The target was an LPD16 domain-containing protein from Lachnospiraceae.

Target sequence: MQNKLFLKAADICELLEVKQTSAYEIIGNLNKELEEQVLSELAYEVGERYFAIQRTEEGYDYSFYDEDFRLMDGGVYENDEIFIEEAAEELLEDEGWTGECIRGDYDQLMEKVEEMDEIVMAAIQKSQANINH

Starting minibinder: MDEKFEKFVEELSDYAKYVFDEIEDELEEEGVDAEEVVEELIEKIEELDSVEELYEFLYKNSKKFFRQFGFKGKPAMKVIIRLRNFVEFIALQ

Here is the predicted structure of the unmutated complex.
């Protein structure tokens, strides 16, 4: 069986001579791995904080945000030979973010971050203008 | 460029020098030329003509800017966050 991507349970049973239930588990794991390999961005909620990670030419670019969507920390994870979900797990553990991780929408998180950044920009503009009037 | 904004940019540049001076030893251990990075950063900051340009640089493009000089990862993010906090502290006083 040289074709890849998504195998059926019957194909796995034939190839590996295993029972159908075990084939379903193998297919599920392979499909998860392929989906993770395809993903170029990922967001998690961890408690009231947020984590975002995105694949770039230089590795996985990641950021940590507080409950007000303000940037707390971040960096670049250069080991991009692993799946983005595995990179995210390692980064969360390394930074001591433990507990329940809830998968979020990356674009929605970035939109909220941008909205808060624009509020900050408006405050800066107001501060710069007030002295002249 | 507004004279008030020009002074603000000069203060940000001075703070950037302070931040890099504080972490110089860490940068040298990672092989980053702190003098080169801070010189390029100051040139970039001093080119800014408006709050909008400052926002675009500091909030959207600074990670990419630092990457050009091999300056990336947690140390670069710490600098970015410190610069943001400085700007916000001044603006929200």
């Amino acid at each position: 069986m040289q074709n890849k991507l998504f195998l059926k349970a019957a194909d796995i049973c034939e190839l590996l001579e295993v029972k159908q239930t075990s084939a379903y588990e193998i297919i599920g794991n392979l499909n998860k791995e392929l989906e993770e390999q395809v993903l170029s961005e990922l967001a998690y909620e961890v408690g009231e904080r947020y984590f975002a990670i995105q694949r770039t030419e230089e590795g996985y670019d990641y950021s940590f945000y507080d409950e007000d969507f303000r940037l707390m920390d971040g960096g670049v994870y250069e080991n991009d030979e692993i799946f983005i979900e595995e990179a995210a797990e390692e980064l969360l553990e390394d930074e001591g973010w433990t507990g329940e991780c809830i998968r979020g929408d990356y674009d929605q998180l970035m939109e909220k971050v941008e909205e808060m950044d624009e509020i900050v920009m408006a405050a800066i503009q107001k501060s710069q203008a007030n002295i002249n009037h | 460029m507004d004279e008030k904004f020009e002074k603000f940019v000069e203060e940000l540049s001075d703070y950037a020098k302070y931040v890099f001076d504080e972490i110089e030893d860490e940068l040298e251990e990672e092989g980053v030329d702190a003098e080169e990075v801070v010189e390029e950063l100051i040139e970039k900051i001093e080119e800014l003509d408006s709050v909008e340009e400052l926002y675009e640089f500091l909030y959207k493009n600074s990670k990419k800017f630092f990457r050009q000089f091999g300056f990336k990862g947690k140390p670069a993010m710490k600098v970015i966050i410190r610069l943001r906090n400085f700007v916000e502290f001044i603006a929200l006083q």

All structures and effects on binding described here were computed rather than measured, and may be mistaken.

The first trial combined F5I with R84I and ranked worse than the starting design. Binder Phe5, in helix 1, had only grazed target Gln128, while binder Arg84, in helix 4, sat near the like charge of target Arg70. Removing that repulsion might have been expected to help, but the variant could not be placed reliably on the target, and the contacts did not explain why. The starting sequence remained the working design.

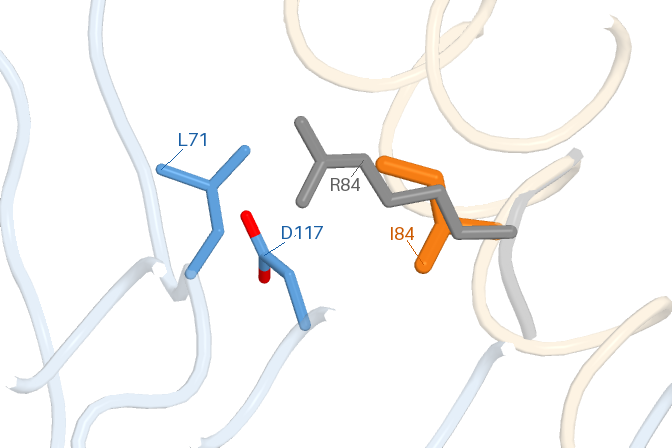
R84I near target Leu71 and Asp117, with the old side chain in gray, the new one in orange and target residues in blue. Here and below, any dashes link polar atoms that lie close in one sampled model; the text goes by what most predictions agree on, which may be fewer bonds.

K74E was predicted to be neutral and was not kept. In helix 4, binder Lys74 had formed salt bridges with target Asp73 and Glu95. Glutamate gave up both and put a negative charge beside Asp73. Elsewhere, binder Arg84 gained a salt bridge to target Asp117, which may have offset the loss.

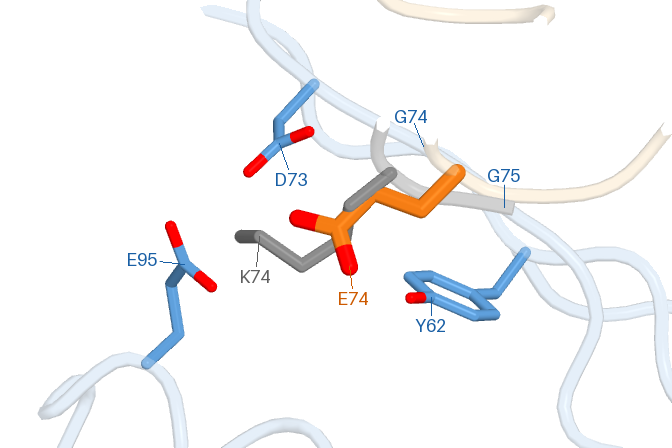
K74E with target Tyr62, Asp73, Gly74, Gly75 and Glu95.

Pairing K63M with E88D ranked worse. Binder Lys63, in helix 3, had made a salt bridge with target Asp61. Binder Glu88, in helix 4, had made another with target Arg70 and rested against target Val120. Methionine has no charge and aspartate has less reach than glutamate, so either pairing could have suffered, though there was no dependable model of the complex to show it.

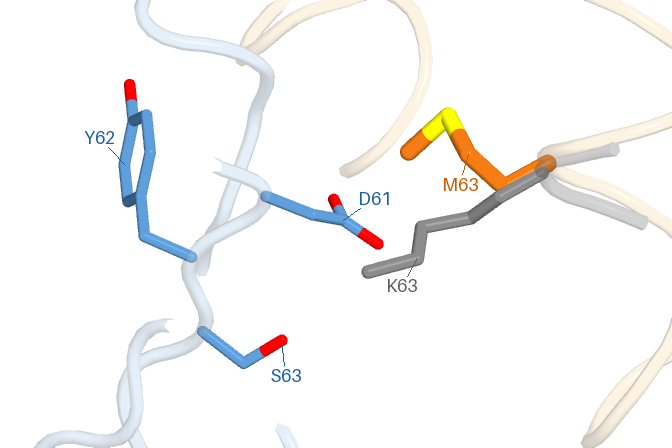
K63M, overlaid on the earlier design's pose, beside target Asp61, Tyr62 and Ser63.

K74I, tried alone, was predicted to be deleterious. It removed the charge that had paired with target Asp73 and Glu95, and the binder's placement became uncertain. Since glutamate had been tolerated here, the lost salt bridges were probably not the whole cause. A branched, nonpolar side chain may suit this acidic patch less well than a flexible, water-friendly one.

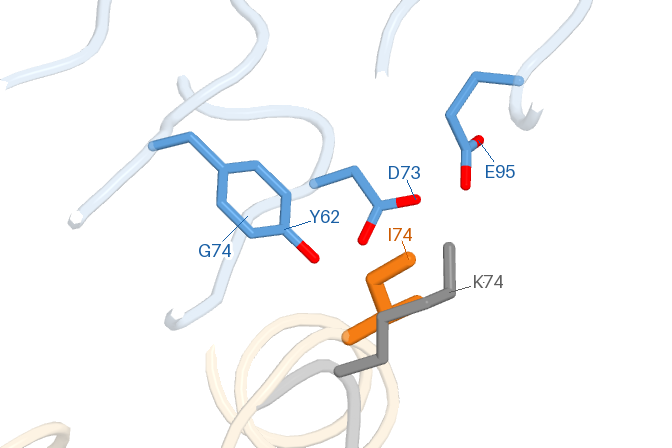
K74I with target Tyr62, Asp73, Gly74 and Glu95.

The next trial, K72Y, ranked better and became the working design. Binder Lys72, in the loop before helix 4, had formed a salt bridge with target Glu78. Tyrosine lay against target Glu58 and Val76 instead, while binder Ile81 lost its contact with target Met72. An exposed salt bridge often contributes little because water competes for both charges, so a ring covering the valine and part of the glutamate side chain was plausibly worth more.

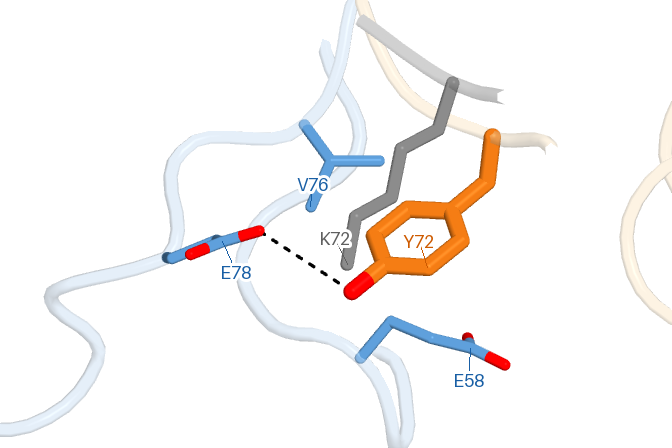
K72Y among target Glu58, Val76 and Glu78.

M77H with L92V ranked far worse than the new working design. Both positions lay in binder helix 4, where Met77 had packed against target Leu71 and Gly74, and Leu92 against target Ala123. No reliable arrangement emerged for the variant. Histidine is more polar than methionine and valine is shorter than leucine, so either could have weakened nonpolar packing.

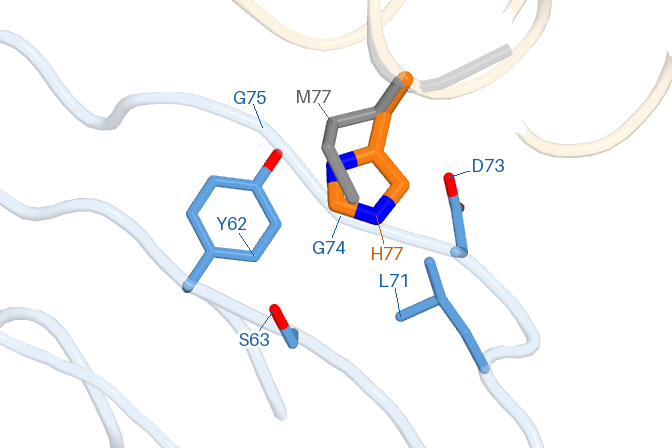
M77H with target Tyr62, Ser63, Leu71, Asp73, Gly74 and Gly75.

Combining M77H with A91T was predicted to be strongly deleterious. Binder Ala91, late in helix 4, had sat against target Ile124 and made a backbone hydrogen bond to target Ser127, in a spot that a branched threonine might crowd. Again the complex was poorly defined. Two poor results cast suspicion on histidine beside target Leu71, but that change was never tried alone.

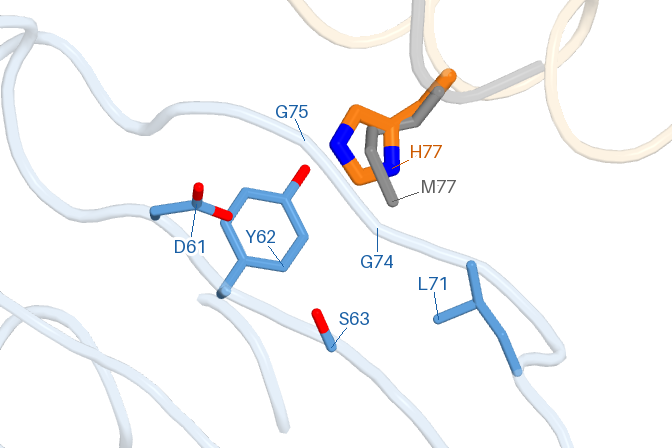
M77H with target Asp61, Tyr62, Ser63, Leu71, Gly74 and Gly75.

The design carrying E52S and K63Y ranked far worse. In binder helix 3, Glu52 had hydrogen-bonded to target Gln125, and Lys63 had paired with target Asp61. Serine may have been too short for the first interaction, and tyrosine could not supply the charge for the second. The new side chains could not be located with confidence.

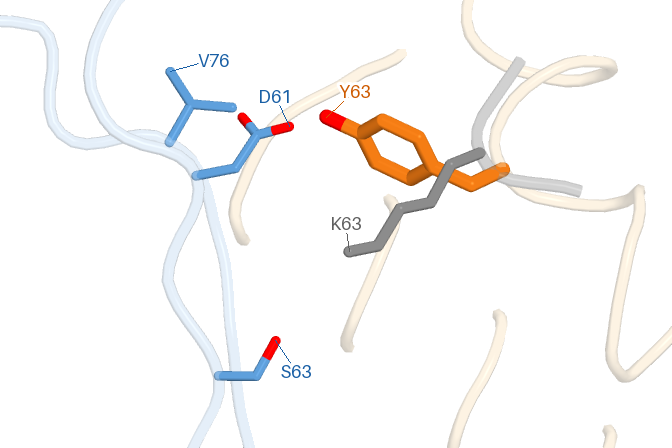
K63Y near target Asp61, Ser63 and Val76.

K63D and E88D together were predicted to be highly deleterious. Aspartate at binder position 63 would face target Asp61 with a like charge, while the shorter acid at 88 might struggle to reach target Arg70 and Val120. The variant had no trustworthy bound structure, so both explanations remained inferences.

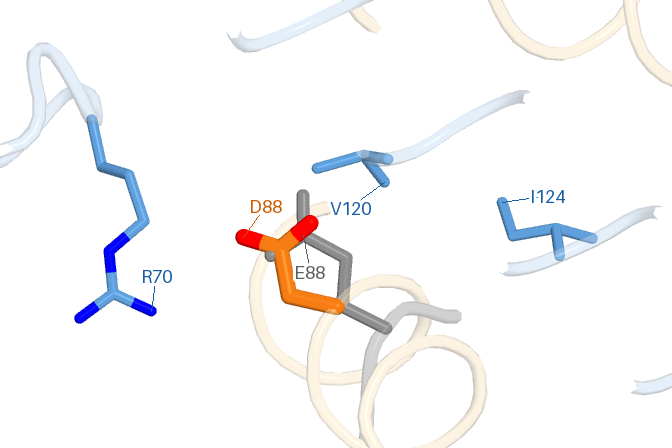
E88D with target Arg70, Val120 and Ile124.

A trial of I81H with L92W ranked far worse. Binder Ile81, in helix 4, had packed against target Leu71 and Asp73, and binder Leu92 against target Ala123. Histidine brought a polar ring to the first site and tryptophan a very bulky one to the second. Either might have disturbed the fit, but the modelled complex was too uncertain to tell.

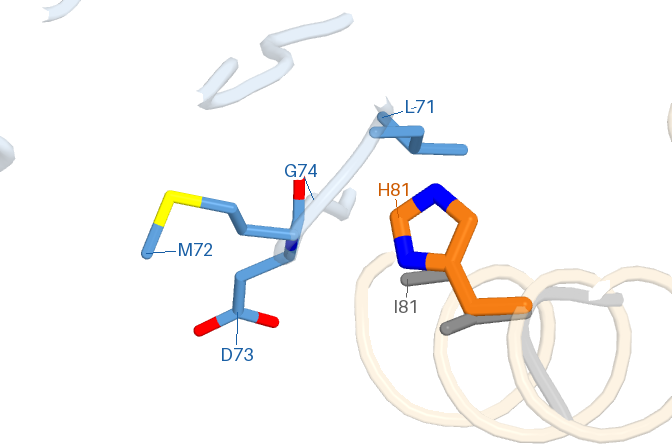
I81H, superimposed on the earlier design's pose, beside target Leu71, Met72, Asp73 and Gly74.

For Y59K plus K74Y, the predicted effect was strongly deleterious. Binder Tyr59, in helix 3, had leaned on target Asp117, where a lysine might have been expected to find a partner, yet no convincing complex formed. Tyrosine at binder position 74 put a large, uncharged group where lysine had met target Asp73 and Glu95. That echoed K74I, although its share of the loss was unknown.

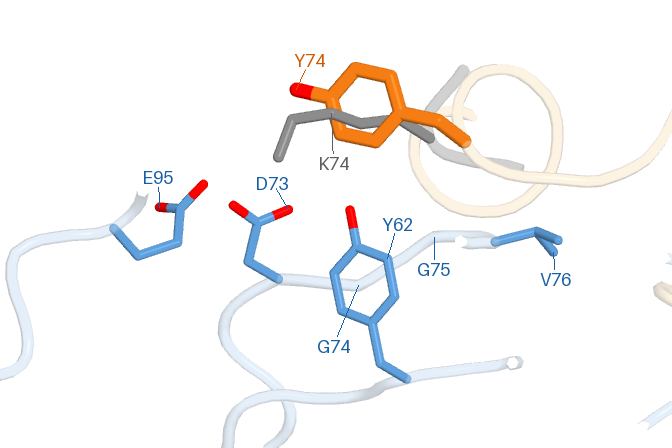
K74Y with target Tyr62, Asp73, Gly74, Gly75, Val76 and Glu95.

M77V with I81V ranked better, and both changes entered the working design. At binder position 77, packing shifted from target Leu71 and Gly74 to Asp73 and Gly74. At binder position 81, it shifted from target Leu71 and Asp73 to Leu71 and Met72. The two smaller, still nonpolar side chains may have let helix 4 settle more comfortably against this target strand, but neither could be credited separately.

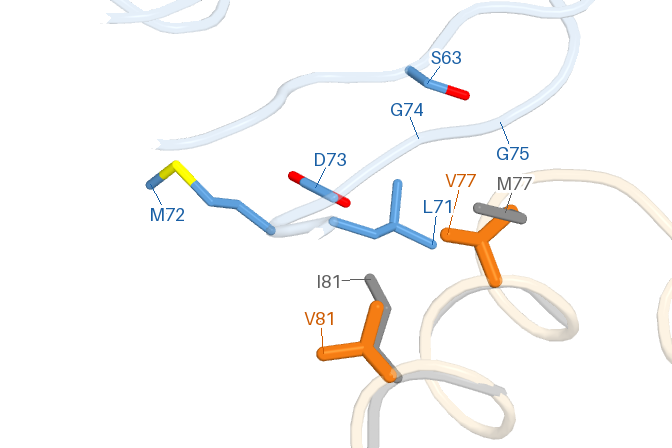
M77V and I81V facing target Ser63 and the stretch from Leu71 to Gly75.

With K63L and E88K, the design ranked far worse. Leucine removed the charge that had paired with target Asp61, and lysine would turn the attraction to target Arg70 into repulsion. The binder found no well-supported position. All the trials so far that replaced binder Lys63 or Glu88 had fared poorly, though each carried two changes.

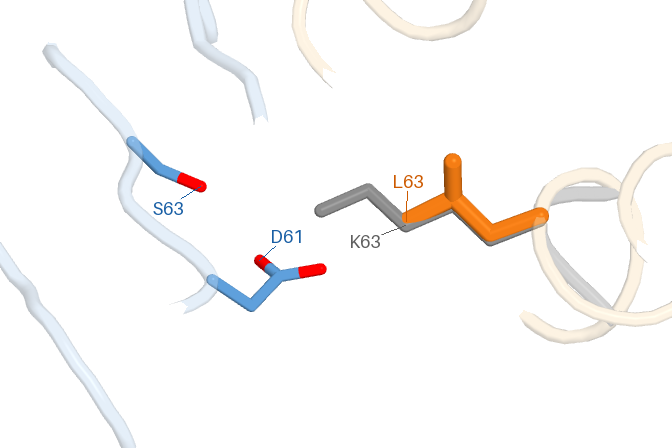
K63L, laid onto the earlier design's pose, next to target Asp61 and Ser63.

V51P and V77Y were jointly predicted to be beneficial and were carried forward. Binder Val77 had touched target Asp73 and Gly74, whereas tyrosine spread across target Asp61, Leu71, Gly74 and Gly75 and hydrogen-bonded to Asp61. Glycines leave a strand's backbone uncovered, which probably gave the ring a flat surface to lie on. Binder Pro51, at the start of helix 3 where proline is usually tolerated, kept valine's contacts with target Ile124, Gln125 and Gln128 but not Met121.

Elsewhere, binder Phe5, Glu52 and Tyr59 gained packing against target Gln128, Gln125 and Val120 respectively, and binder Tyr55 lost contact with target Glu118. The new tyrosine offered the more visible explanation, but the proline could also have contributed.

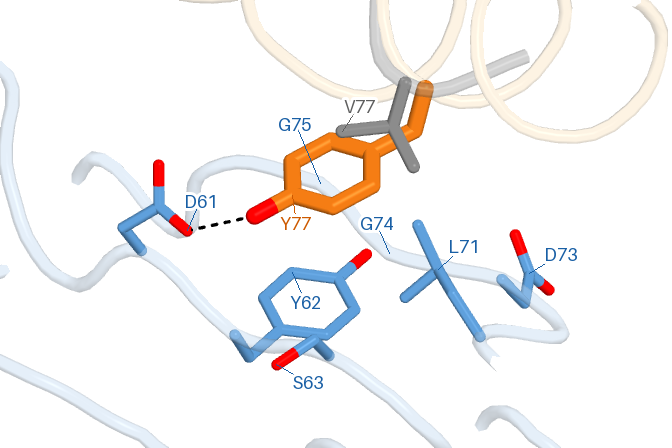
V77Y with target Asp61, Tyr62, Ser63, Leu71, Asp73, Gly74 and Gly75.

F5S together with G73A ranked far worse. Binder Phe5 now rested on target Gln128, and binder Gly73, in the loop before helix 4, only brushed target Gly75 and Val76. These modest contacts hardly explained so large a drop, and the variant gave no reliable structure of the complex. The binder's own fold may have suffered from losing either an aromatic side chain or a flexible loop glycine.

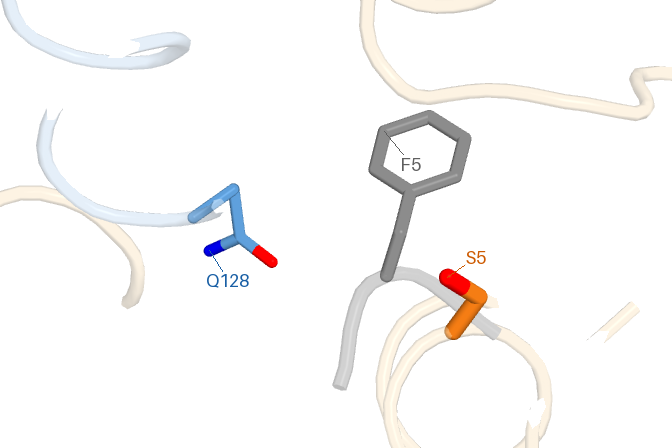
F5S beside target Gln128.

The combination of D2S and L92F ranked better and became the working design. Binder Leu92 had by now been making only faint contact with target Val120 and Ala123. Phenylalanine packed against both and reached target Ile119, suggesting that its ring covered this nonpolar helical face more fully. At the binder's N-terminus, Asp2 had skimmed target Gln128, and serine skimmed both Gln128 and Asn130. The contacts pointed toward the phenylalanine, although the trial did not isolate it.

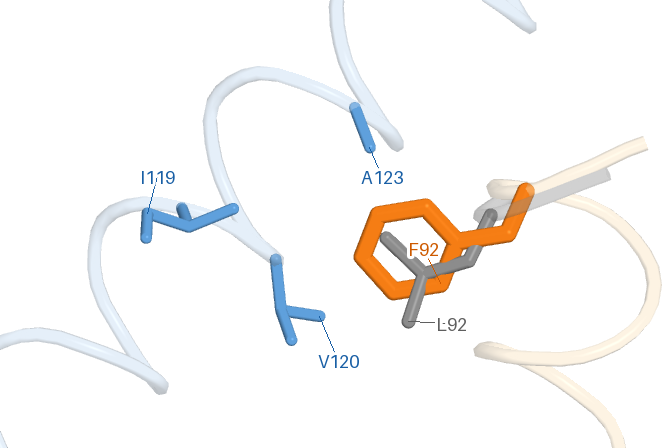
L92F against target Ile119, Val120 and Ala123.

E52A with Y77V was predicted to be strongly deleterious. Binder Glu52 had packed against target Met121 and hydrogen-bonded to target Gln125, and alanine scarcely reached either. Valine at binder position 77 touched only target Asp73 and Gly74, giving up tyrosine's hydrogen bond to Asp61 and its packing with Asp61, Ser63, Leu71 and Gly75. Binder Tyr72 also lost target Glu58, and binder Phe92 lost target Ile119. Valine had served in an earlier working design, so the drop probably reflected what was taken away at one or both positions more than any clash.

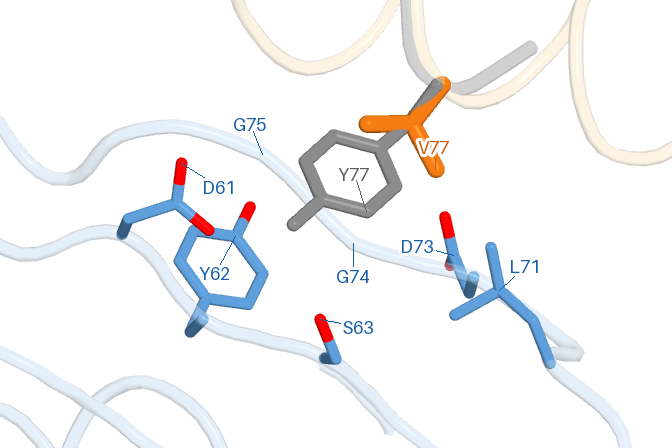
Y77V with target Asp61, Tyr62, Ser63, Leu71, Asp73, Gly74 and Gly75.

E56R paired with Y59V ranked better, and both changes were kept. In binder helix 3, Glu56 had made no steady contact with the target. Arginine formed a salt bridge with target Glu118 and lay along target Met121, plausibly suiting both the acidic and the nonpolar parts of this surface. Binder Val59 retained tyrosine's contact with target Asp117 but not Val120, while binder Tyr55 gained packing against target Val120 and Ile124.

In helix 1, binder Lys4 gained contact with target Ile131 and lost its hydrogen bond to the backbone of target Ser127. Both it and binder Phe5 stopped packing against target Gln128. The benefit could not be divided between the two changes.

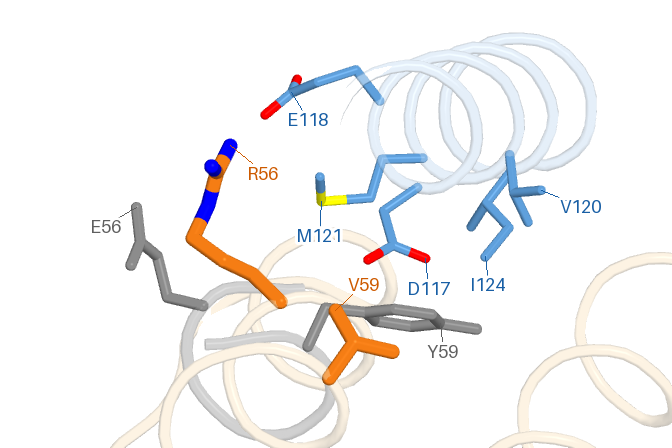
Y59V and E56R beside target Asp117, Glu118, Val120, Met121 and Ile124.

That trial produced the best design overall, which ranked far better than the start and had a confidently predicted interface. It differed from the starting sequence by D2S, V51P, E56R, Y59V, K72Y, M77Y, I81V and L92F.

Final minibinder: MSEKFEKFVEELSDYAKYVFDEIEDELEEEGVDAEEVVEELIEKIEELDSPEELYRFLVKNSKKFFRQFGFYGKPAYKVIVRLRNFVEFIAFQ

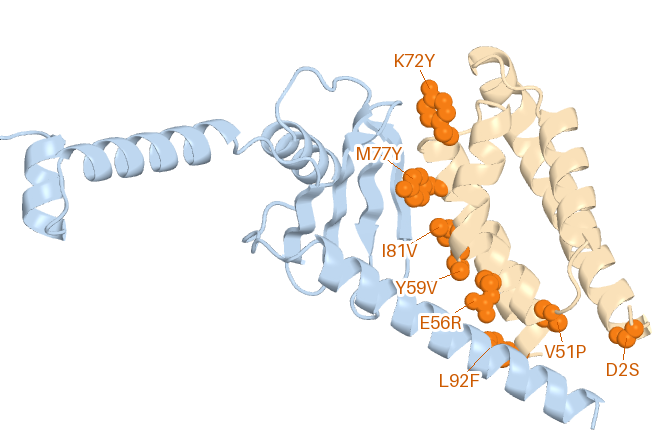
The whole final complex, with the target in pale blue, the binder in pale orange and side chains that differ from the start as orange spheres.

Against the target's strands, the predictions favored aromatic coverage. Binder Tyr72, on target Glu58 and Val76, was the only improvement traced to a single change. Binder Tyr77 covered target Leu71, Gly74 and Gly75 while hydrogen-bonding to Asp61, with a small nonpolar valine nearby at binder position 81. Against the target's helix, they favored packing from binder Pro51, Tyr55, Val59, Ala91 and Phe92 along the face running from target Asp117 to Gln128, together with a glutamate at binder position 52 long enough to reach target Met121 and Gln125.

Around that packing, the favored design matched the target's charges. Binder Arg56 and Lys60 met target Glu118, binder Lys63 met target Asp61, binder Arg67 met target Glu58, and binder Glu88 met target Arg70. Binder position 74 accepted lysine or glutamate, but isoleucine there was disfavored. On the weaker evidence of paired changes, the predictions also argued against replacing binder Lys63 or Glu88, placing histidine at 77 or 81, shortening Glu52 and Tyr77, or altering Phe5 and Gly73 together.